Target, the cell division protein SepF from a Micrarchaeota archaeon: MGLLDKIFGKSEKSESPDLSDIMESEGDVVNPPADFYVKRVDLRNEGDGDLAVKELVEKNIIILNVLPLTKQPNRLKGIIAKLKNHATKTNGDIALLSQSMILLTPANVKIVKTKKKQSGTVIS

Starting nanobody, numbered sequentially along its chain: EVQLVESGGRLVRTGGSLRLSCAASGRTSSLKMMGWFRQAPGKEREVVAAINVIVDLTWHADFVKGRFTISRDNAKNTVYLQMNSLKPEDTAVYYCAAIPIDNDTGIPDYWGQGTQVTVSS

Backbone model:
Amino acid sequence: MGLLDKIFGKSEKSESPDLSDIMESEGDVVNPPADFYVKRVDLRNEGDGDLAVKELVEKNIIILNVLPLTKQPNRLKGIIAKLKNHATKTNGDIALLSQSMILLTPANVKIVKTKKKQSGTVIS
Amino acid sequence: EVQLVESGGRLVRTGGSLRLSCAASGRTSSLKMMGWFRQAPGKEREVVAAINVIVDLTWHADFVKGRFTISRDNAKNTVYLQMNSLKPEDTAVYYCAAIPIDNDTGIPDYWGQGTQVTVSS
């Protein structure tokens, strides 16, 4: 199918299952020496949100899978509101990658978003 | 049932700006995603931008990053597409679309009738 189906369409399954399997291969956090890590967190409950915050404090980038809580919108909204607040307070960032994946970045790491040209007195 | 009504499409010169609106009515509390699609004559419909209306996080296609911005008025169930630096290739019918919480396929259940945007040289 077309690119449209991957964003809004039949993307109920991962088009890149090998990457997901590789990241979970040991069930443990693998920590080779690095300045920062990219980690996936499956958001099943409020504790996973707390884990994401802990990782951001340790300067890691988080790919957050919100699919487990999609059918519990009030819980999802509450957890994401806390993550948004954390990003604001730490000068990190938060952005949607797909309908079920959210990117979280730690302090001083920004996600490129829409820019205003030379008129930039206020940025939304 | 959810009804989507777009507005704001018109003729505009290259380099100009335009804001589209999509008003949602009906069972809007059941929605998780809203977005903008466009379809130029003879081309397939393509996604332009999307917003998760539960958490108010946005996504933009690469071909519009830096130029188009999706946003939402939480109080009015209205989603906007701010379009800047318009080019002739942005000429298309723009459609608002929505996905309810219980739709796991990601194919929008709800579509507006579209609004025409024409960018002249």

The site comprised SepF's N-terminal segment (L4, I7, F8), a helix bearing P73, L76, I80 and K84, and hydrophobic strand residues around L96. The nanobody's CDR2 lay against the helix and strands, CDR3 reached target K71 and F8, and framework residues covered the N-terminal segment. All structures and binding outcomes here were computed, and none came from an experiment.

## Round 1: I54V and I101L

Pairing I54V in CDR2 with I101L in CDR3 was predicted to impair binding. Both isoleucines had rested against target P73. The variant could not be placed reliably, leaving the cause unclear.

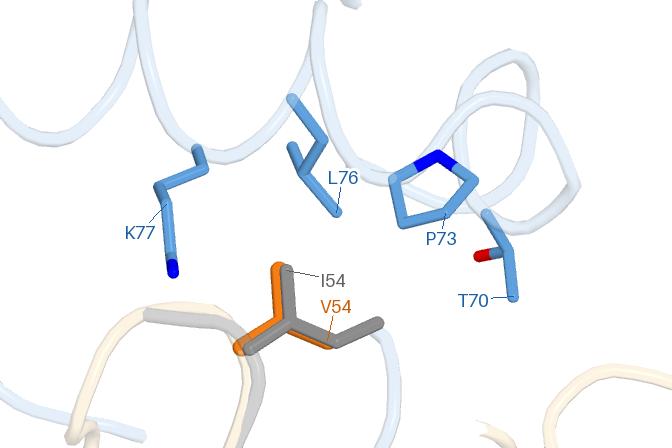
I54V overlaid on the earlier pose, with the old side chain gray, the new orange, and target P73, L76 and K77 blue. Dashes in these pictures mark polar contacts in a single prediction; some don't hold up in repeat predictions, and the text doesn't count them.

## Round 2: G35A and D104T

G35A in CDR1 with D104T in CDR3 gave a predicted loss. G35 had grazed target F8, while D104 formed a salt bridge with target K71. Removing that charge may have mattered, but no dependable complex emerged.

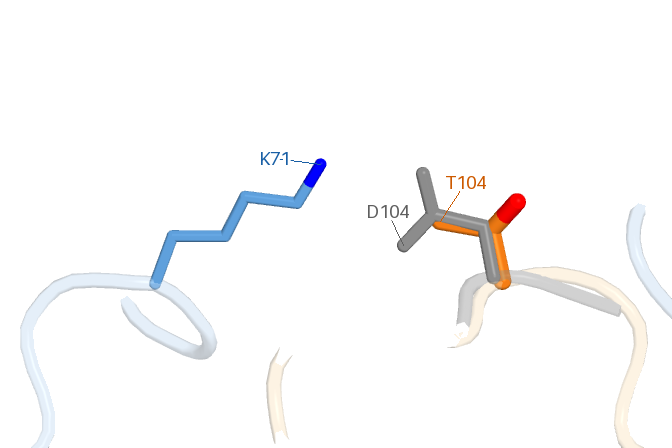
D104T overlaid on the earlier pose beside target K71.

## Round 3: I101V

I101V was predicted to be harmless, but was not kept. The shorter side chain traded target K71 and P73 for T70 as the nanobody shifted, suggesting some tolerance here.

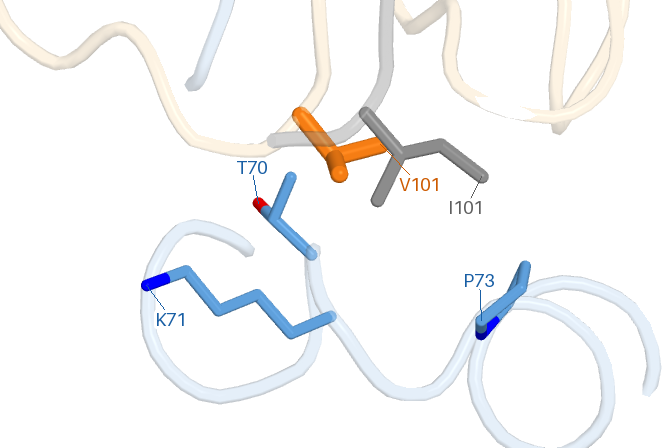
I101V with target T70, K71 and P73.

## Round 4: I54F

With I54F, predicted affinity decreased. A phenyl ring may be too bulky where isoleucine met target P73 and K77, although the new pose was uncertain.

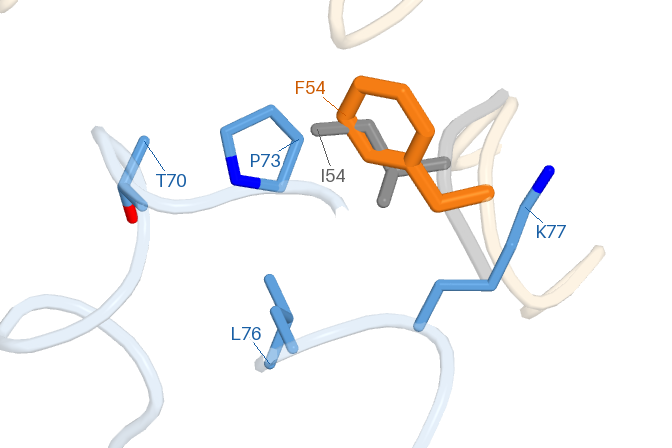
I54F overlaid on the earlier pose near target P73 and K77.

## Round 5: L57D and I107T

L57D in CDR2 with I107T in CDR3 was expected to hurt. L57 had nestled among target K84, I94, L96 and I102, whereas I107 only brushed target K10. Burying a carboxylate in that largely greasy patch seemed the likelier problem, though no trustworthy pose confirmed it.

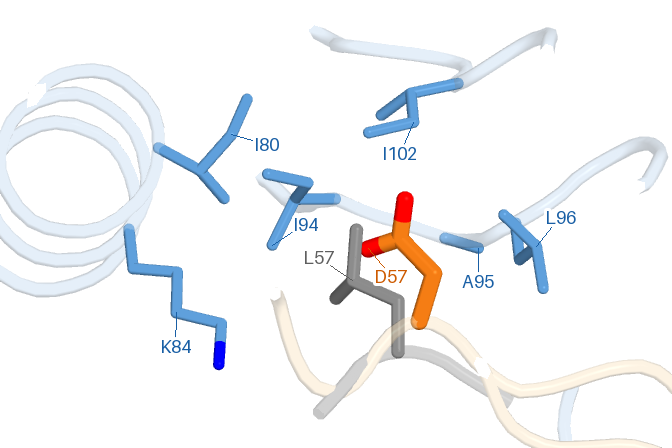
L57D overlaid on the earlier pose among target K84, I94, L96 and I102.

## Round 6: T58P and I99N

T58P in CDR2 with I99N in CDR3 produced a large predicted gain and became the baseline. Binder position 99 left target F8 to skim target Q99, whose backbone gained a hydrogen bond from binder N52. Position 58 still scarcely touched target L96, so proline may have acted by stiffening CDR2. Neither edit was tested alone.

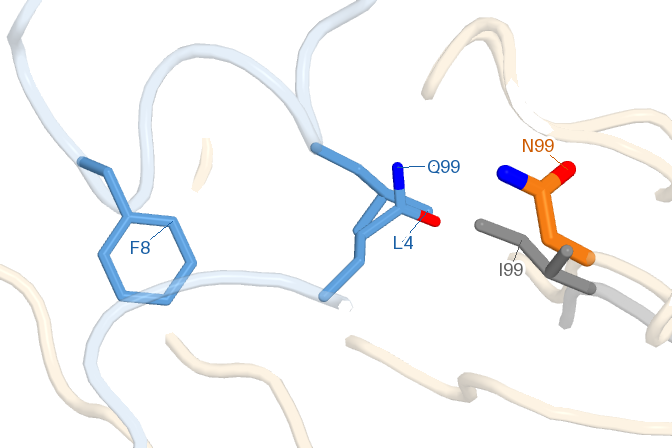
I99N with target L4, F8 and Q99.

## Round 7: V55M and N99F

V55M in CDR2 plus N99F was predicted to be harmful. Methionine reached beyond target L76 and I80 to V66 and I102, but phenylalanine found no steady partner. The nanobody shifted and its N52 lost the hydrogen bond, perhaps outweighing the extra packing.

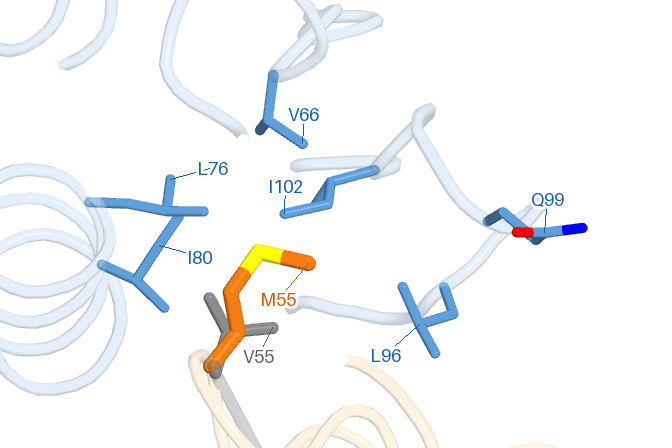
V55M among target V66, L76, I80 and I102.

## Round 8: K32E and N52L

After K32E in CDR1 and N52L in CDR2, predicted affinity decreased sharply. Lysine had lain against target T70 and Q99, while glutamate hardly reached T70. Leucine retained target L96, but its side chain could not hydrogen-bond to the target's Q99 backbone. Either loss could have contributed.

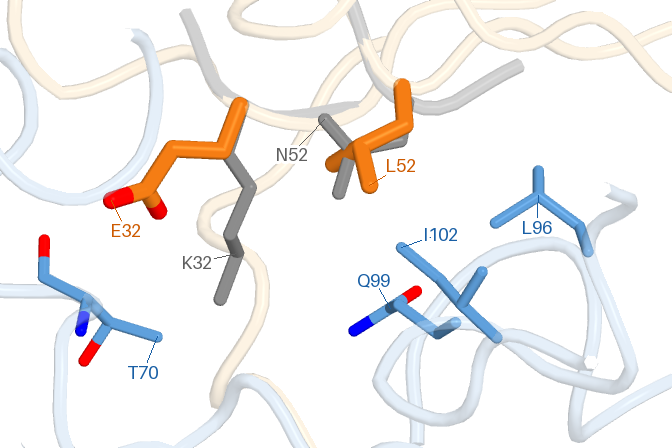
N52L and K32E with target T70, L96 and Q99.

## Round 9: I54V

I54V alone was predicted to impair binding. Valine kept isoleucine's contacts with target P73 and L76, but binder N52 lost its hydrogen bond, suggesting an indirect cost.

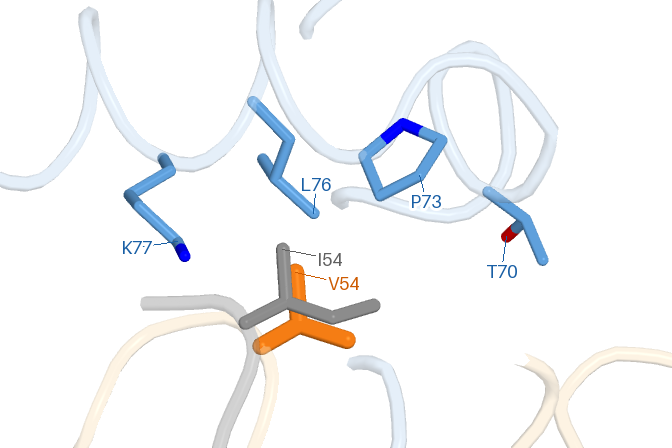
I54V beside target P73 and L76.

## Round 10: N52H and I54V

Combining N52H with I54V was predicted to improve binding, and both entered the baseline. Histidine stayed against target L96 without asparagine's hydrogen bond, and valine added target K77. Since I54V alone had been unfavorable, histidine apparently made the difference, though the contacts did not clearly show why.

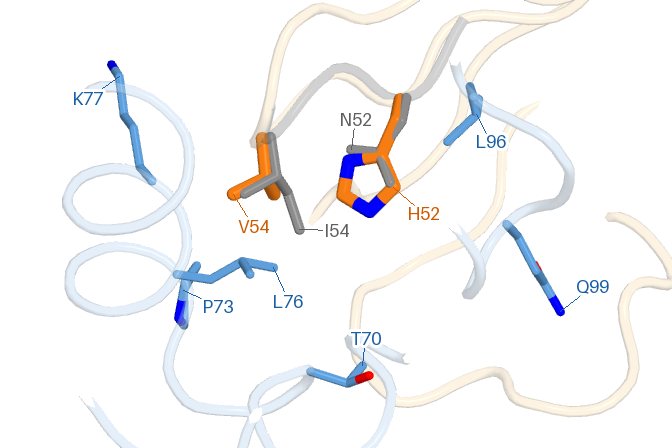
N52H and I54V with target P73, L76, K77 and L96.

## Round 11: I101L

I101L left predicted affinity about the same and was not retained. In a shifted pose, leucine kept target P73 but released T70 and K71, so those contacts appeared dispensable.

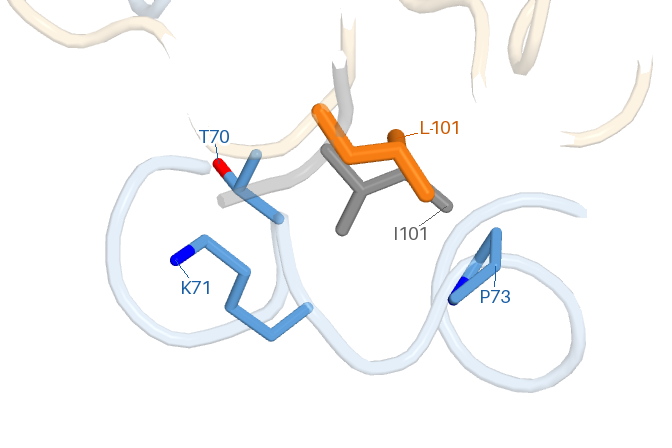
I101L near target T70, K71 and P73.

## Round 12: V54Y

V54Y brought a large predicted loss. Valine had touched target P73, L76 and K77, but tyrosine held only P73. Like phenylalanine, it was probably too large to settle against this helix.

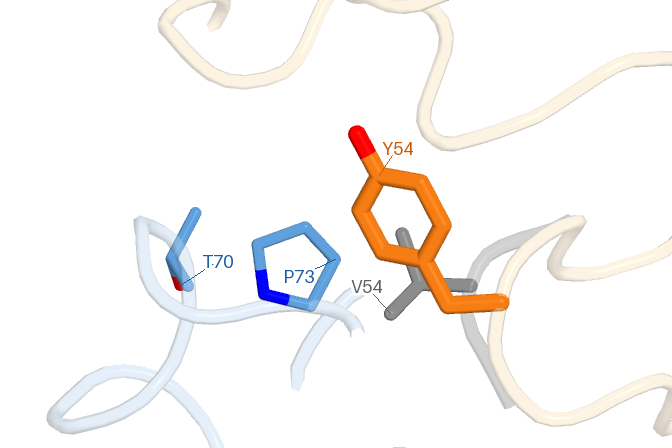
V54Y near target T70 and P73, with the old binder overlaid on the new pose.

## Round 13: H52F

H52F was expected to hurt badly. Histidine had lain against target L96, and the variant had no convincing placement. Together with N52L, this hinted that the position needs polarity despite its hydrophobic neighbor.

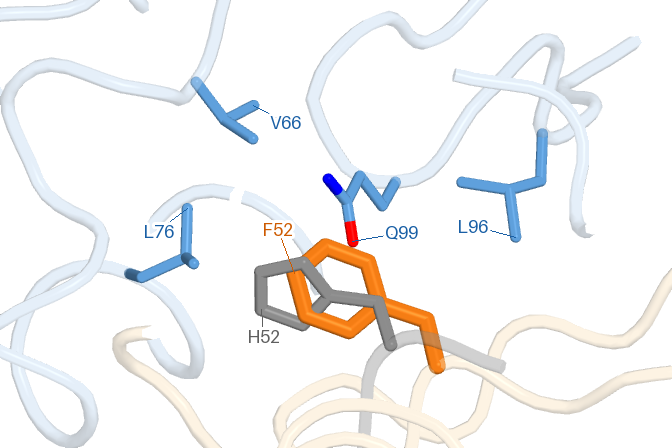
H52F with target V66, L76, L96 and Q99.

## Round 14: V55I and W59V

The CDR2 edits V55I and W59V were predicted to be harmful. Isoleucine added target I102, while position 59 went from brushing target L96 and L97 to contacting L3, L4, I7 and L96. However, the shifted pose brought binder R72 near target K77, a possible source of repulsion.

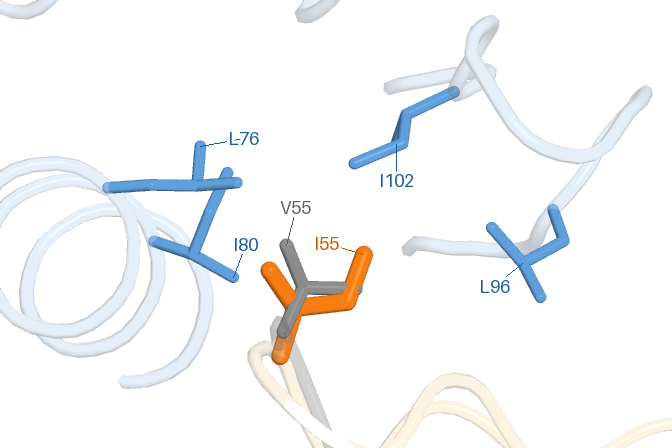
V55I near target L76, I80 and I102, with the old binder overlaid on the new pose.

## Round 15: I107E

With I107E, predicted affinity increased, and the edit joined the baseline. Isoleucine had lacked a stable partner, and glutamate merely grazed target G9. The benefit may have been indirect: a charge suits an exposed position, and binder M33 and W59 gained packing against target I7 and L96, respectively. Binder D62 also approached the like-charged target D5.

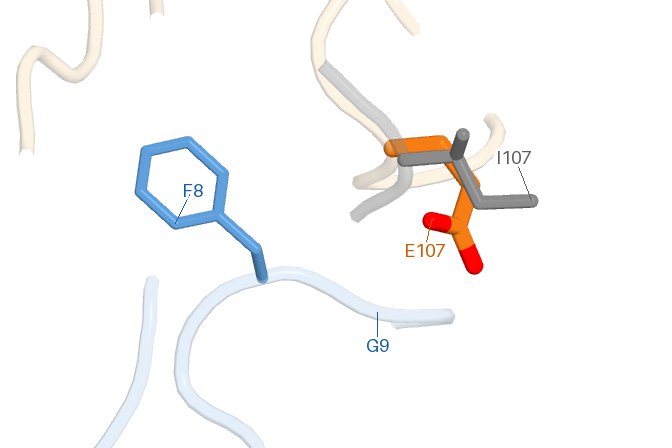
I107E near target F8 and G9, with the old binder overlaid on the new pose.

## Round 16: P58T and T105S

P58T with T105S in CDR3 was predicted to impair binding severely. Position 105 lost its main-chain hydrogen bond to target K10, and binder M33 left target I7 and F8 as the pose moved. Position 58 still only skimmed target L96. Either edit could have loosened its loop.

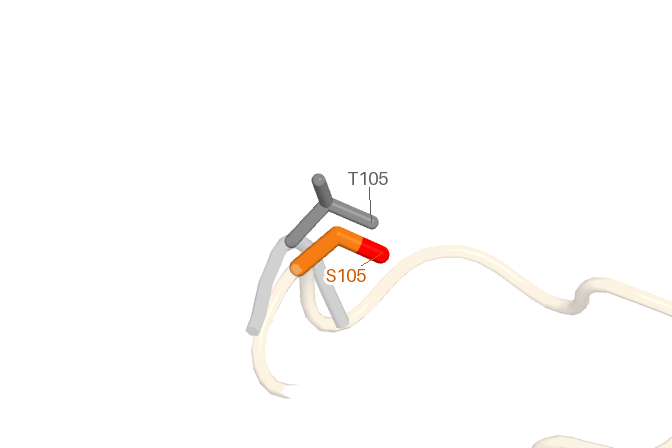
T105S with the old binder overlaid on the new pose and no target residue close enough to draw.

## Round 17: D56N and W59S

D56N and W59S, both in CDR2, gave a steep predicted loss. Position 56 kept its backbone hydrogen bond to target K84. Tryptophan had covered target L4, D5, I7 and L96 and hydrogen-bonded to L4's backbone. Serine retained only packing against L4, making it the likelier cause.

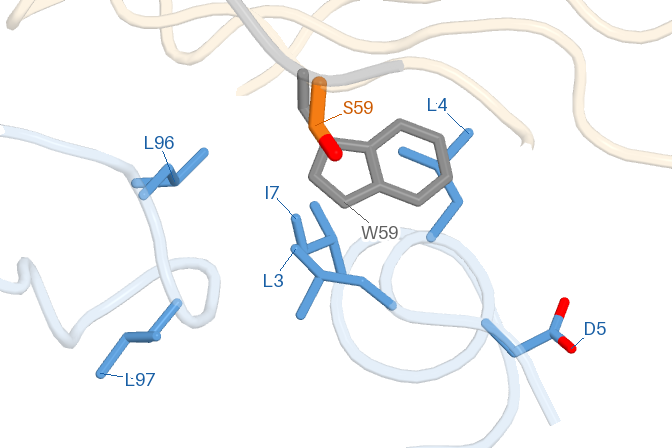
W59S with target L4, D5, I7 and L96.

## Round 18: K32L

K32L was expected to hurt. Leucine lay against target T70 and Q99 but could not replace lysine's hydrogen bond to Q99. Binder G106 also lost its bonds to target G9 and Q99, suggesting that lysine supported a wider polar network.

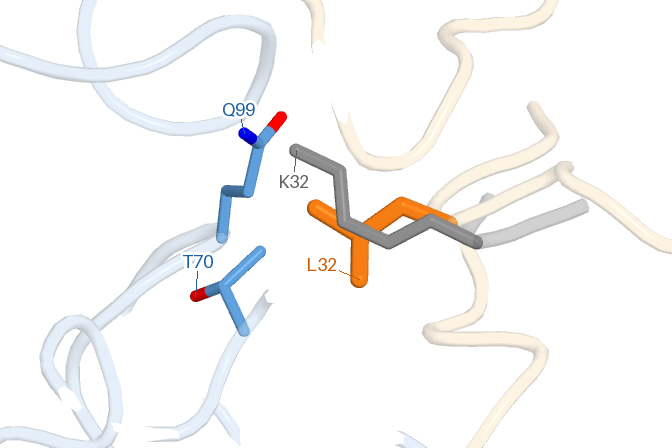
K32L beside target T70 and Q99.

## What the predictions favor

The best design came from round 15 and carried N52H, I54V, T58P, I99N and I107E, a large predicted gain over the start.

Final nanobody: EVQLVESGGRLVRTGGSLRLSCAASGRTSSLKMMGWFRQAPGKEREVVAAIHVVVDLPWHADFVKGRFTISRDNAKNTVYLQMNSLKPEDTAVYYCAANPIDNDTGEPDYWGQGTQVTVSS

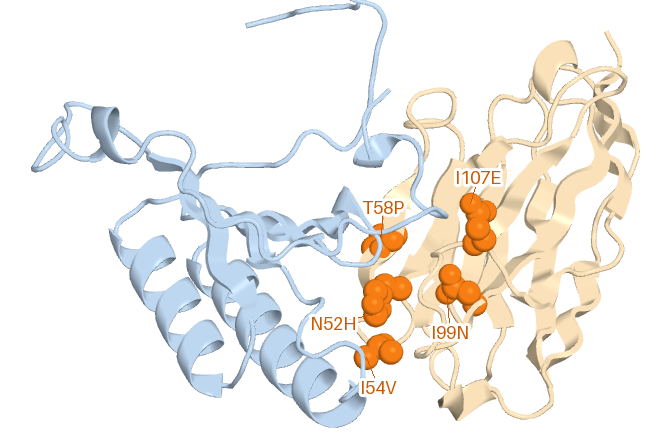
The final complex, with SepF pale blue, the nanobody pale orange and side chains that differ from the start as orange spheres.

In the confidently modelled complex, binder M33, F37, V47, A50 and P108 covered the target's I7 and F8 patch, while CDR2 engaged the helix and strands. The predictions favored compact aliphatic residues at binder positions 54 and 55, leucine at 57 and tryptophan at 59, although only 54 was edited alone.

Around this hydrophobic core they favored polarity: binder H52 beside target L96, binder K32 and N99 hydrogen-bonding to target Q99, glutamate at binder 107, and the CDR3 backbone pairing with target G9 and K10. Binder P58 looked worth keeping on the evidence of paired edits, while 101 accepted isoleucine, valine or leucine.

The predictions argued against aromatics at binder position 54, purely hydrophobic replacements at 32 or 52 and, less certainly, a charge at 57 or a small side chain at 59.